# A minibinder against the ferric uptake regulation protein

The binder covers a helix of the bacterial ferric uptake regulation protein, the loop leading into it, and a flanking surface rich in charged and polar side chains. All structures and outcomes here are computed rather than measured, with each effect judged by comparing predicted interfaces.

Target sequence: MNDFTKILRNHKLRPTQQRVSLGKLLFGKGNRHVTAEILKHESDDENLKVSQATVYNVLNDFYNVGLLTKVNIDNDKTWYDTNVEHHYHIFNEKNSELVDLKPSEIDIKIPKKLSKDLIKKIDLVVKI

Starting binder, 71 residues: NRRQRRQARRRRMLMRLLARAAGELGMSVEEALEDPDVVDFMLKVVLSDSEEDEEDVFRVLMEILKERLQQ

This is the structural model for those sequences.
């Protein structure tokens, strides 16, 4: 039994062959961002023989149980992030590159008229 | 030709599954087609080299439309 099978069970997901295979592919390259298209292409390169719907369903299953977060840049594509700790992003529009931005690397001034107790989340994408 | 017939068959399947998903969520097919994620997924299925399981496709359409309703 490999480590990813245990990870799936710990997150209450049955460790199907497709979930294990895509999970190893997705999480085996360190922290990164993927779209469904990127993961599908990688799965084809590895000859995993998974369908479009399988890739979408596995990514959503992982998101729903907390193994991934979603990053929405525009109304275009959903990005999935293997780093689930809170952070921000820089999106390079010229090459469609999405990279992490640590909260410590940017200063955000909260207006005094906005009660900090009411803030549930701050999401920030810096487009360049 | 054979590719055109395959793609036409897939479009018919996708429209049937979309109508089912939209109906279960109380929206019209026209409303569902306004979602760019729906259109993108359907196009990828039409053009794919792989065959799709209909229940898996239906599940994807349901999840995309559910997420739209939460916005």
């Amino acid at each position: 039994m490999n480590d990813f099978t245990k990870i799936l069970r710990n997150h209450k997901l049955r460790p199907t062959q497709q979930r294990v295979s895509l999970g190893k592919l997705l999480f085996g390259k360190g922290n990164r961002h993927v779209t469904a298209e990127i993961l599908k292409h990688e799965s084809d390169d590895e000859n995993l023989k998974v369908s479009q719907a399988t890739v979408y369903n596995v990514l959503n299953d992982f998101y729903n149980v907390g193994l991934l977060t979603k990053v929405n840049i525009d109304n275009d594509k959903t990005w999935y992030d293997t780093n689930v700790e809170h952070h921000y992003h820089i999106f390079n529009e010229k090459n469609s590159e999405l990279v992490d931005l640590k909260p410590s690397e940017i200063d955000i001034k909260i207006p005094k008229k906005l009660s900090k107790d009411l803030i549930k989340k701050i999401d920030l994408v810096v487009k360049i | 030709n054979r590719r055109q017939r395959r793609q036409a068959r897939r479009r018919r399947m996708l429209m049937r599954l979309l109508a089912r998903a939209a109906g279960e969520l109380g929206m019209s097919v026209e409303e569902a087609l306004e979602d760019p994620d729906v259109v993108d997924f359907m196009l990828k299925v039409v053009l794919s080299d792989s065959e799709e399981d209909e229940e898996d496709v239906f599940r994807v359409l349901m999840e995309i439309l559910k997420e739209r309703l939460q916005q």

Each mutant is made from, and compared with, the best design so far, called the template. Mutations always refer to binder residues.

## The edges of the interface

What does E63N, in the binder's fourth helix, do to the starting design? Predicted binding becomes much stronger, and the mutant is the new template. The glutamate only grazes target N60 and N64, and the asparagine is just as lightly engaged with target N57 and N60, so the contacts do not explain the gain. One possibility is that a neutral amide suits this asparagine-rich surface better than a negative charge.

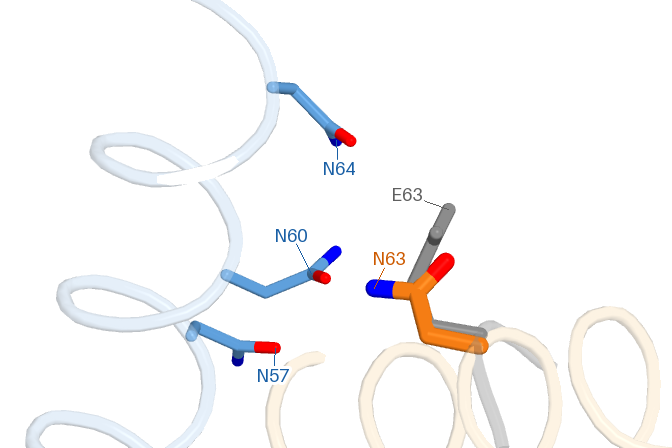
E63N beside target N57, N60 and N64, with the old side chain in gray, the new one in orange and target residues in blue. In every panel, a dashed line is a polar contact in that particular model; the text counts only contacts that most of the models share.

How does P36Y+S50Q fare, changing helix 3 and the loop after it? It ranks better, and both mutations are carried forward. Proline makes scant contact with target N75, whereas tyrosine rests against target D76 and K77. Glutamine reaches further than serine, turning faint contacts into hydrogen bonds with target K40 and the backbone of target V50. Binder D37 also gains a hydrogen bond to target T78. This pair alone cannot show which mutation helps.

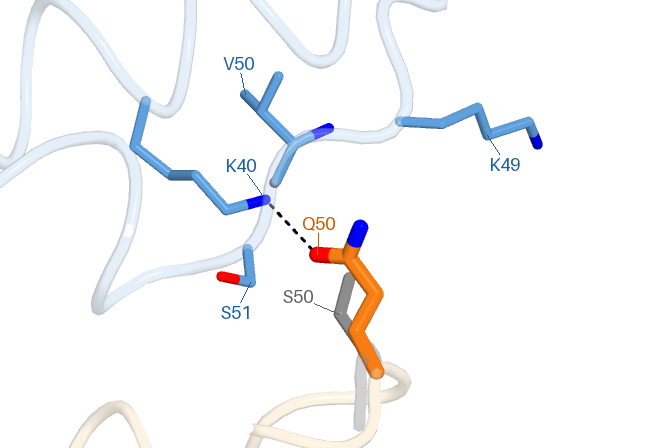
S50Q with target K40, K49, V50 and S51.

## Around the target's central helix

What follows from reversing a charge in helix 4 with D56K? The mutant scores far below the template. The aspartate's backbone donates or accepts a hydrogen bond with target N57, but with lysine the binder cannot be placed reliably, leaving no new contacts to compare. A long, positive side chain may be a poor fit near the start of the target helix.

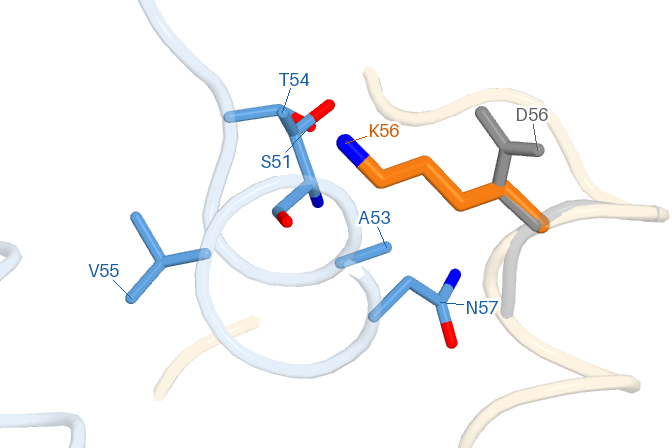
D56K laid onto the earlier design's pose, with target S51, A53, T54, V55 and N57.

Where does F41Y+R59H rank, with one mutation in helix 3 and one in helix 4? Far worse than the template. Tyrosine lies against target Q52, A53 and Y56 just as phenylalanine does. Histidine keeps the arginine's contact with target N57 but loses its salt bridge to target D61. Either the added hydroxyl or the histidine could be responsible, since they arrive together.

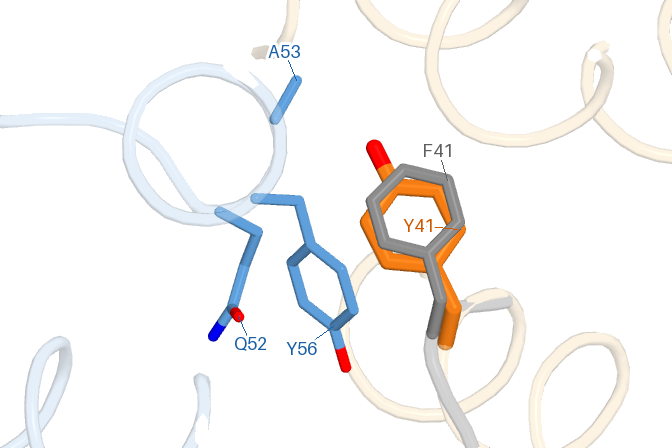
F41Y with target Q52, A53 and Y56.

What happens when K44F puts an aromatic ring on helix 3? The change is computed to be highly unfavorable. Both side chains lean on target E37 and Q52, but only lysine can form the salt bridge with E37. Binder Y36 picks up a contact with target N75, which apparently does not compensate for leaving that carboxylate beside a nonpolar ring.

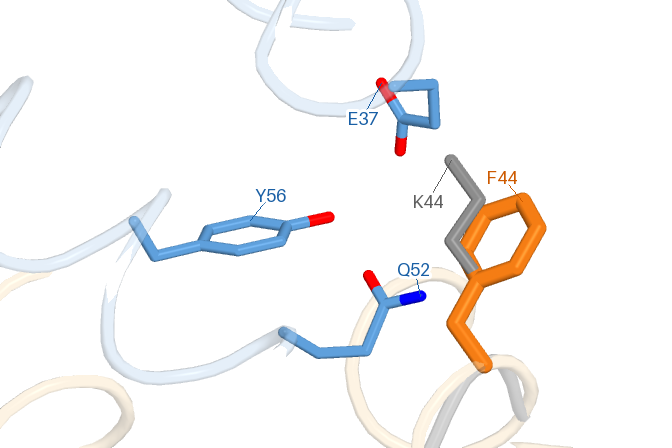
K44F with target E37, Q52 and Y56.

## Facing the target's loops

How does the charge reversal D37K, early in helix 3, compare? It scores above the template and takes its place. The aspartate touches target K77 and hydrogen bonds to target T78, including its backbone. Lysine retains a hydrogen bond to T78 and lies along target N75 and D76. Binder Y36 also gains contact with N75, while binder Q50 loses its bond to the target V50 backbone. A positive charge plausibly suits a loop carrying target D74 and D76, although no salt bridge is modelled.

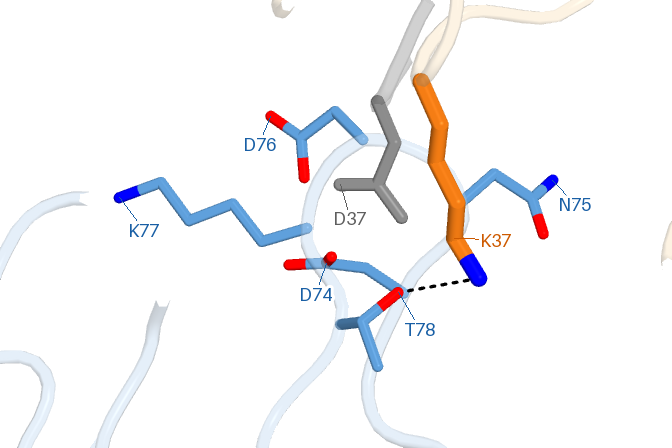
D37K with target D74, N75, D76, K77 and T78.

What if Q50S restores the binder loop's original serine? Predicted binding is about the same, and the template keeps glutamine. Serine gives up the hydrogen bond to target K40 and merely brushes target V50 and S51, while binder N63 loses its packing against target N60. The K40 bond therefore looks dispensable. This hints that P36Y mattered more in the earlier pair, though the template has since changed.

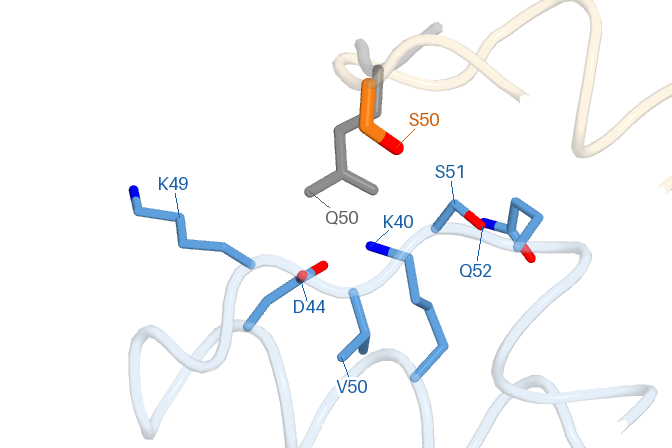
Q50S with target K40, D44, K49, V50, S51 and Q52.

What is the effect of E52K in the same binder loop? By the model, the mutant is much less likely to bind. Glutamate hydrogen bonds to target S51 and to the backbone of target Q52 and A53, whereas lysine yields no trustworthy arrangement of the complex. The first turn of a helix exposes backbone NH groups and carries a partial positive charge, so the glutamate probably caps the target helix in a way lysine cannot.

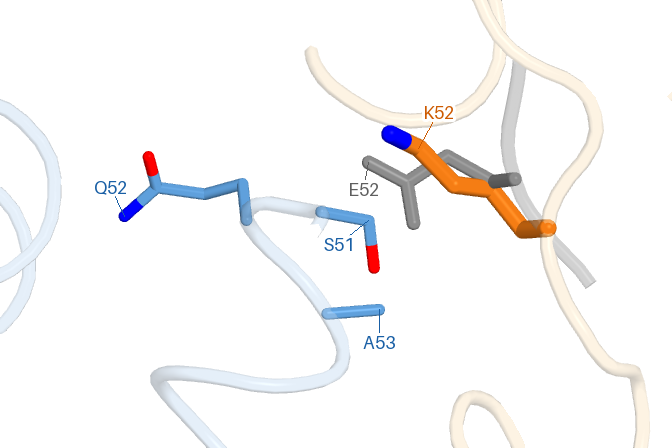
E52K with target S51, Q52 and A53.

## The binder's fourth helix and the loop before it

How does shortening a side chain late in helix 4, with E67S, affect the ranking? It hardly moves, and the template stays. Glutamate forms a salt bridge with K70 on a target strand, which serine scarcely reaches. Ion pairs at an interface edge often contribute little because water competes for both charges, and that may apply here.

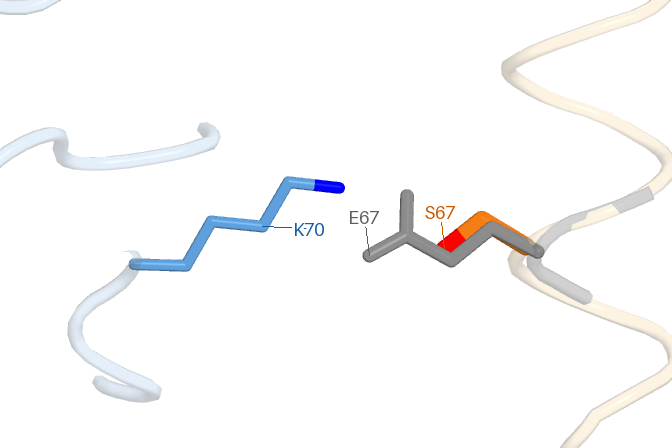
E67S with target K70.

What comes of making a helix 4 position nonpolar with R59L? The mutant scores about level with the template and is not kept. Leucine still sits against target N57 but has no salt bridge to target D61. Arginine also lies close to the positive target R19, so removing it may take away an attraction and a repulsion that roughly cancel.

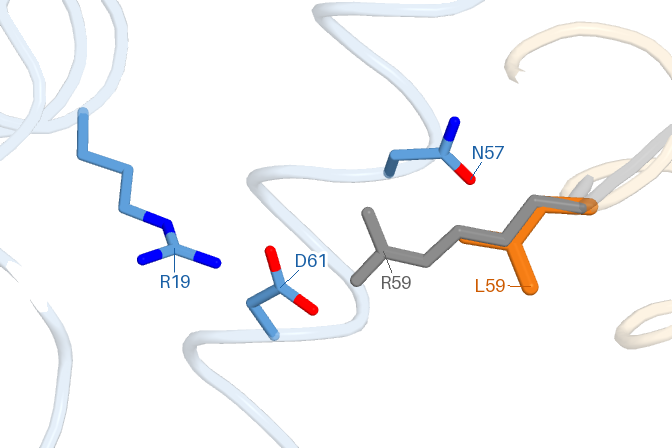
R59L with target R19, N57 and D61.

Back in the loop, how does E52R perform? Predicted binding is far weaker. As with lysine, the model finds no dependable placement for the binder. Arginine's side chain donates hydrogen bonds, whereas the backbone NH groups of target Q52 and A53 need an acceptor, which fits the capping role inferred for glutamate.

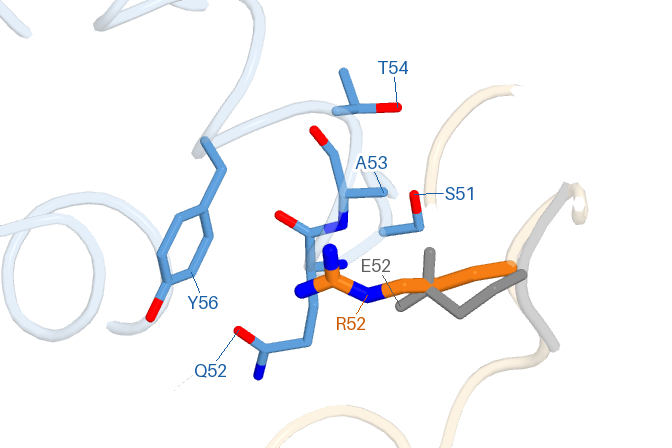
E52R laid onto the earlier design's pose, with target S51, Q52, A53, T54 and Y56.

What does a small, branched side chain do in D56V? This mutant ranks far worse. The backbone hydrogen bond to target N57 survives, and valine adds contact with target A53. Elsewhere, however, binder F41 loses its packing against target Q52, and binder D40 comes close to the like-charged target E37. Since lysine also fares badly here, the aspartate's charge or shape probably helps seat the binder.

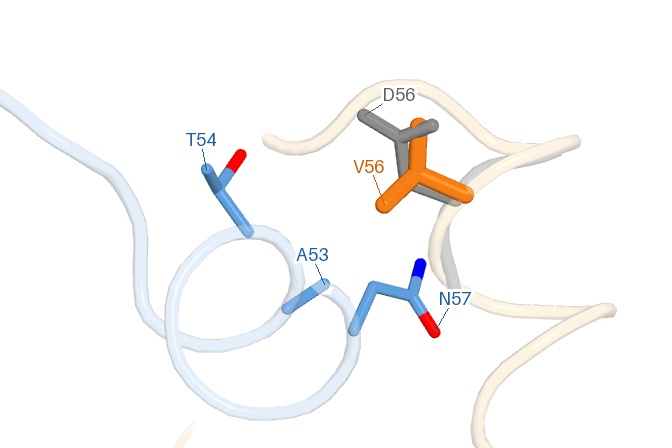
D56V with target A53, T54 and N57.

How does the model respond to the charge reversal R59E? It computes the change to be roughly neutral, so arginine stays. Glutamate maintains the contact with target N57, but replaces the salt bridge to target D61 with a pairing of like charges. Relief of the repulsion from target R19 may offset that cost.

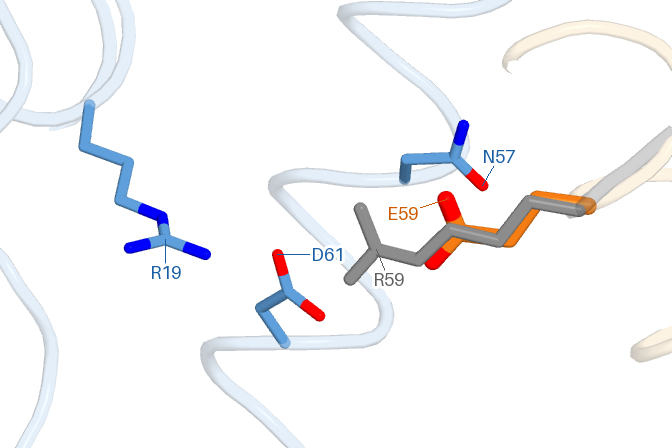
R59E with target R19, N57 and D61.

And what about a neutral amide there, R59N? The mutant is about as likely to bind, by the model, and the template is unchanged. Asparagine loses the salt bridge but both touches and hydrogen bonds to target N57. Such tolerance at binder position 59 points toward F41Y as the costly half of F41Y+R59H, although neither mutation is tested alone.

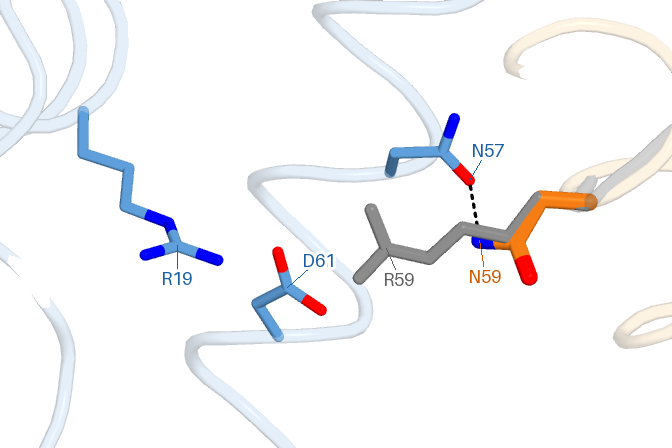
R59N with target R19, N57 and D61.

## The patch at target Q52, A53 and Y56

What results from F41S+V57I, in helices 3 and 4? The pair scores far below the template. Serine holds no stable contact with the patch that phenylalanine covers, and binder K44 and E52 both lose their packing against target Q52. Isoleucine, like valine, only skims target A53. Loss of the ring is the likelier cause, but a contribution from V57I cannot be excluded.

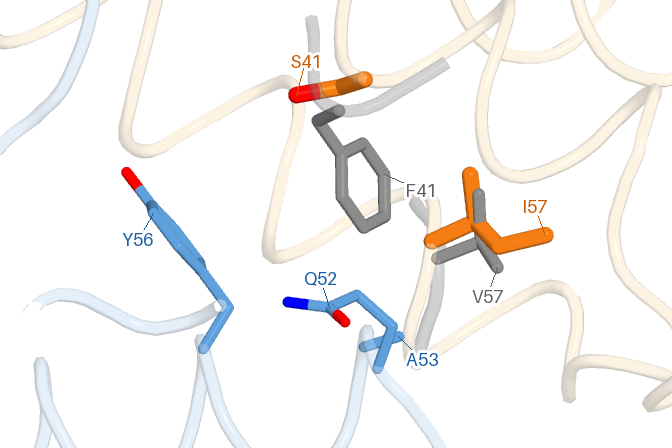
F41S+V57I with target Q52, A53 and Y56.

How does the single mutation F41E fare? It is computed to be strongly unfavorable. Glutamate makes only glancing contact with target Q52 and Y56, and several binder contacts shift around it: I64 meets target Y56, while N63 slips from target N60. A flexible, charged side chain seems unable to replace the broad nonpolar face of phenylalanine.

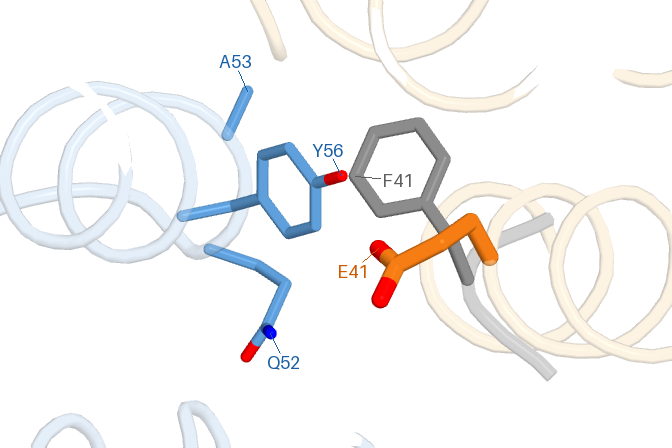
F41E with target Q52, A53 and Y56.

## The whole interface

The best design carries P36Y+D37K+S50Q+E63N. It ranks far better than the start, and its interface is predicted with confidence.

Final sequence: NRRQRRQARRRRMLMRLLARAAGELGMSVEEALEDYKVVDFMLKVVLSDQEEDEEDVFRVLMNILKERLQQ

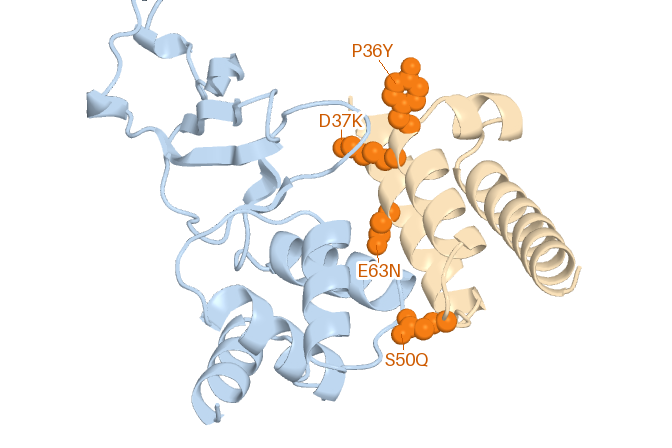
The final complex, with the target in pale blue, the binder in pale orange and side chains that differ from the start as orange spheres.

The predictions favor a binder anchored around the start of the target's central helix. That means phenylalanine at binder position 41 against target Q52, A53 and Y56, lysine at 44 paired with target E37, glutamate at 52 accepting hydrogen bonds from the helix's first turn, and aspartate at 56. Around this core, they prefer asparagine to glutamate at binder position 63 and lysine to aspartate at 37, and probably favor tyrosine at 36. Binder positions 50, 59 and 67 tolerate the single substitutions tried, even when a hydrogen bond or salt bridge is lost. The changes to avoid, by the model, are a positive charge at 52, lysine or valine at 56, an aromatic ring in place of the charge at 44, and a small or charged residue at 41, where even tyrosine is suspect.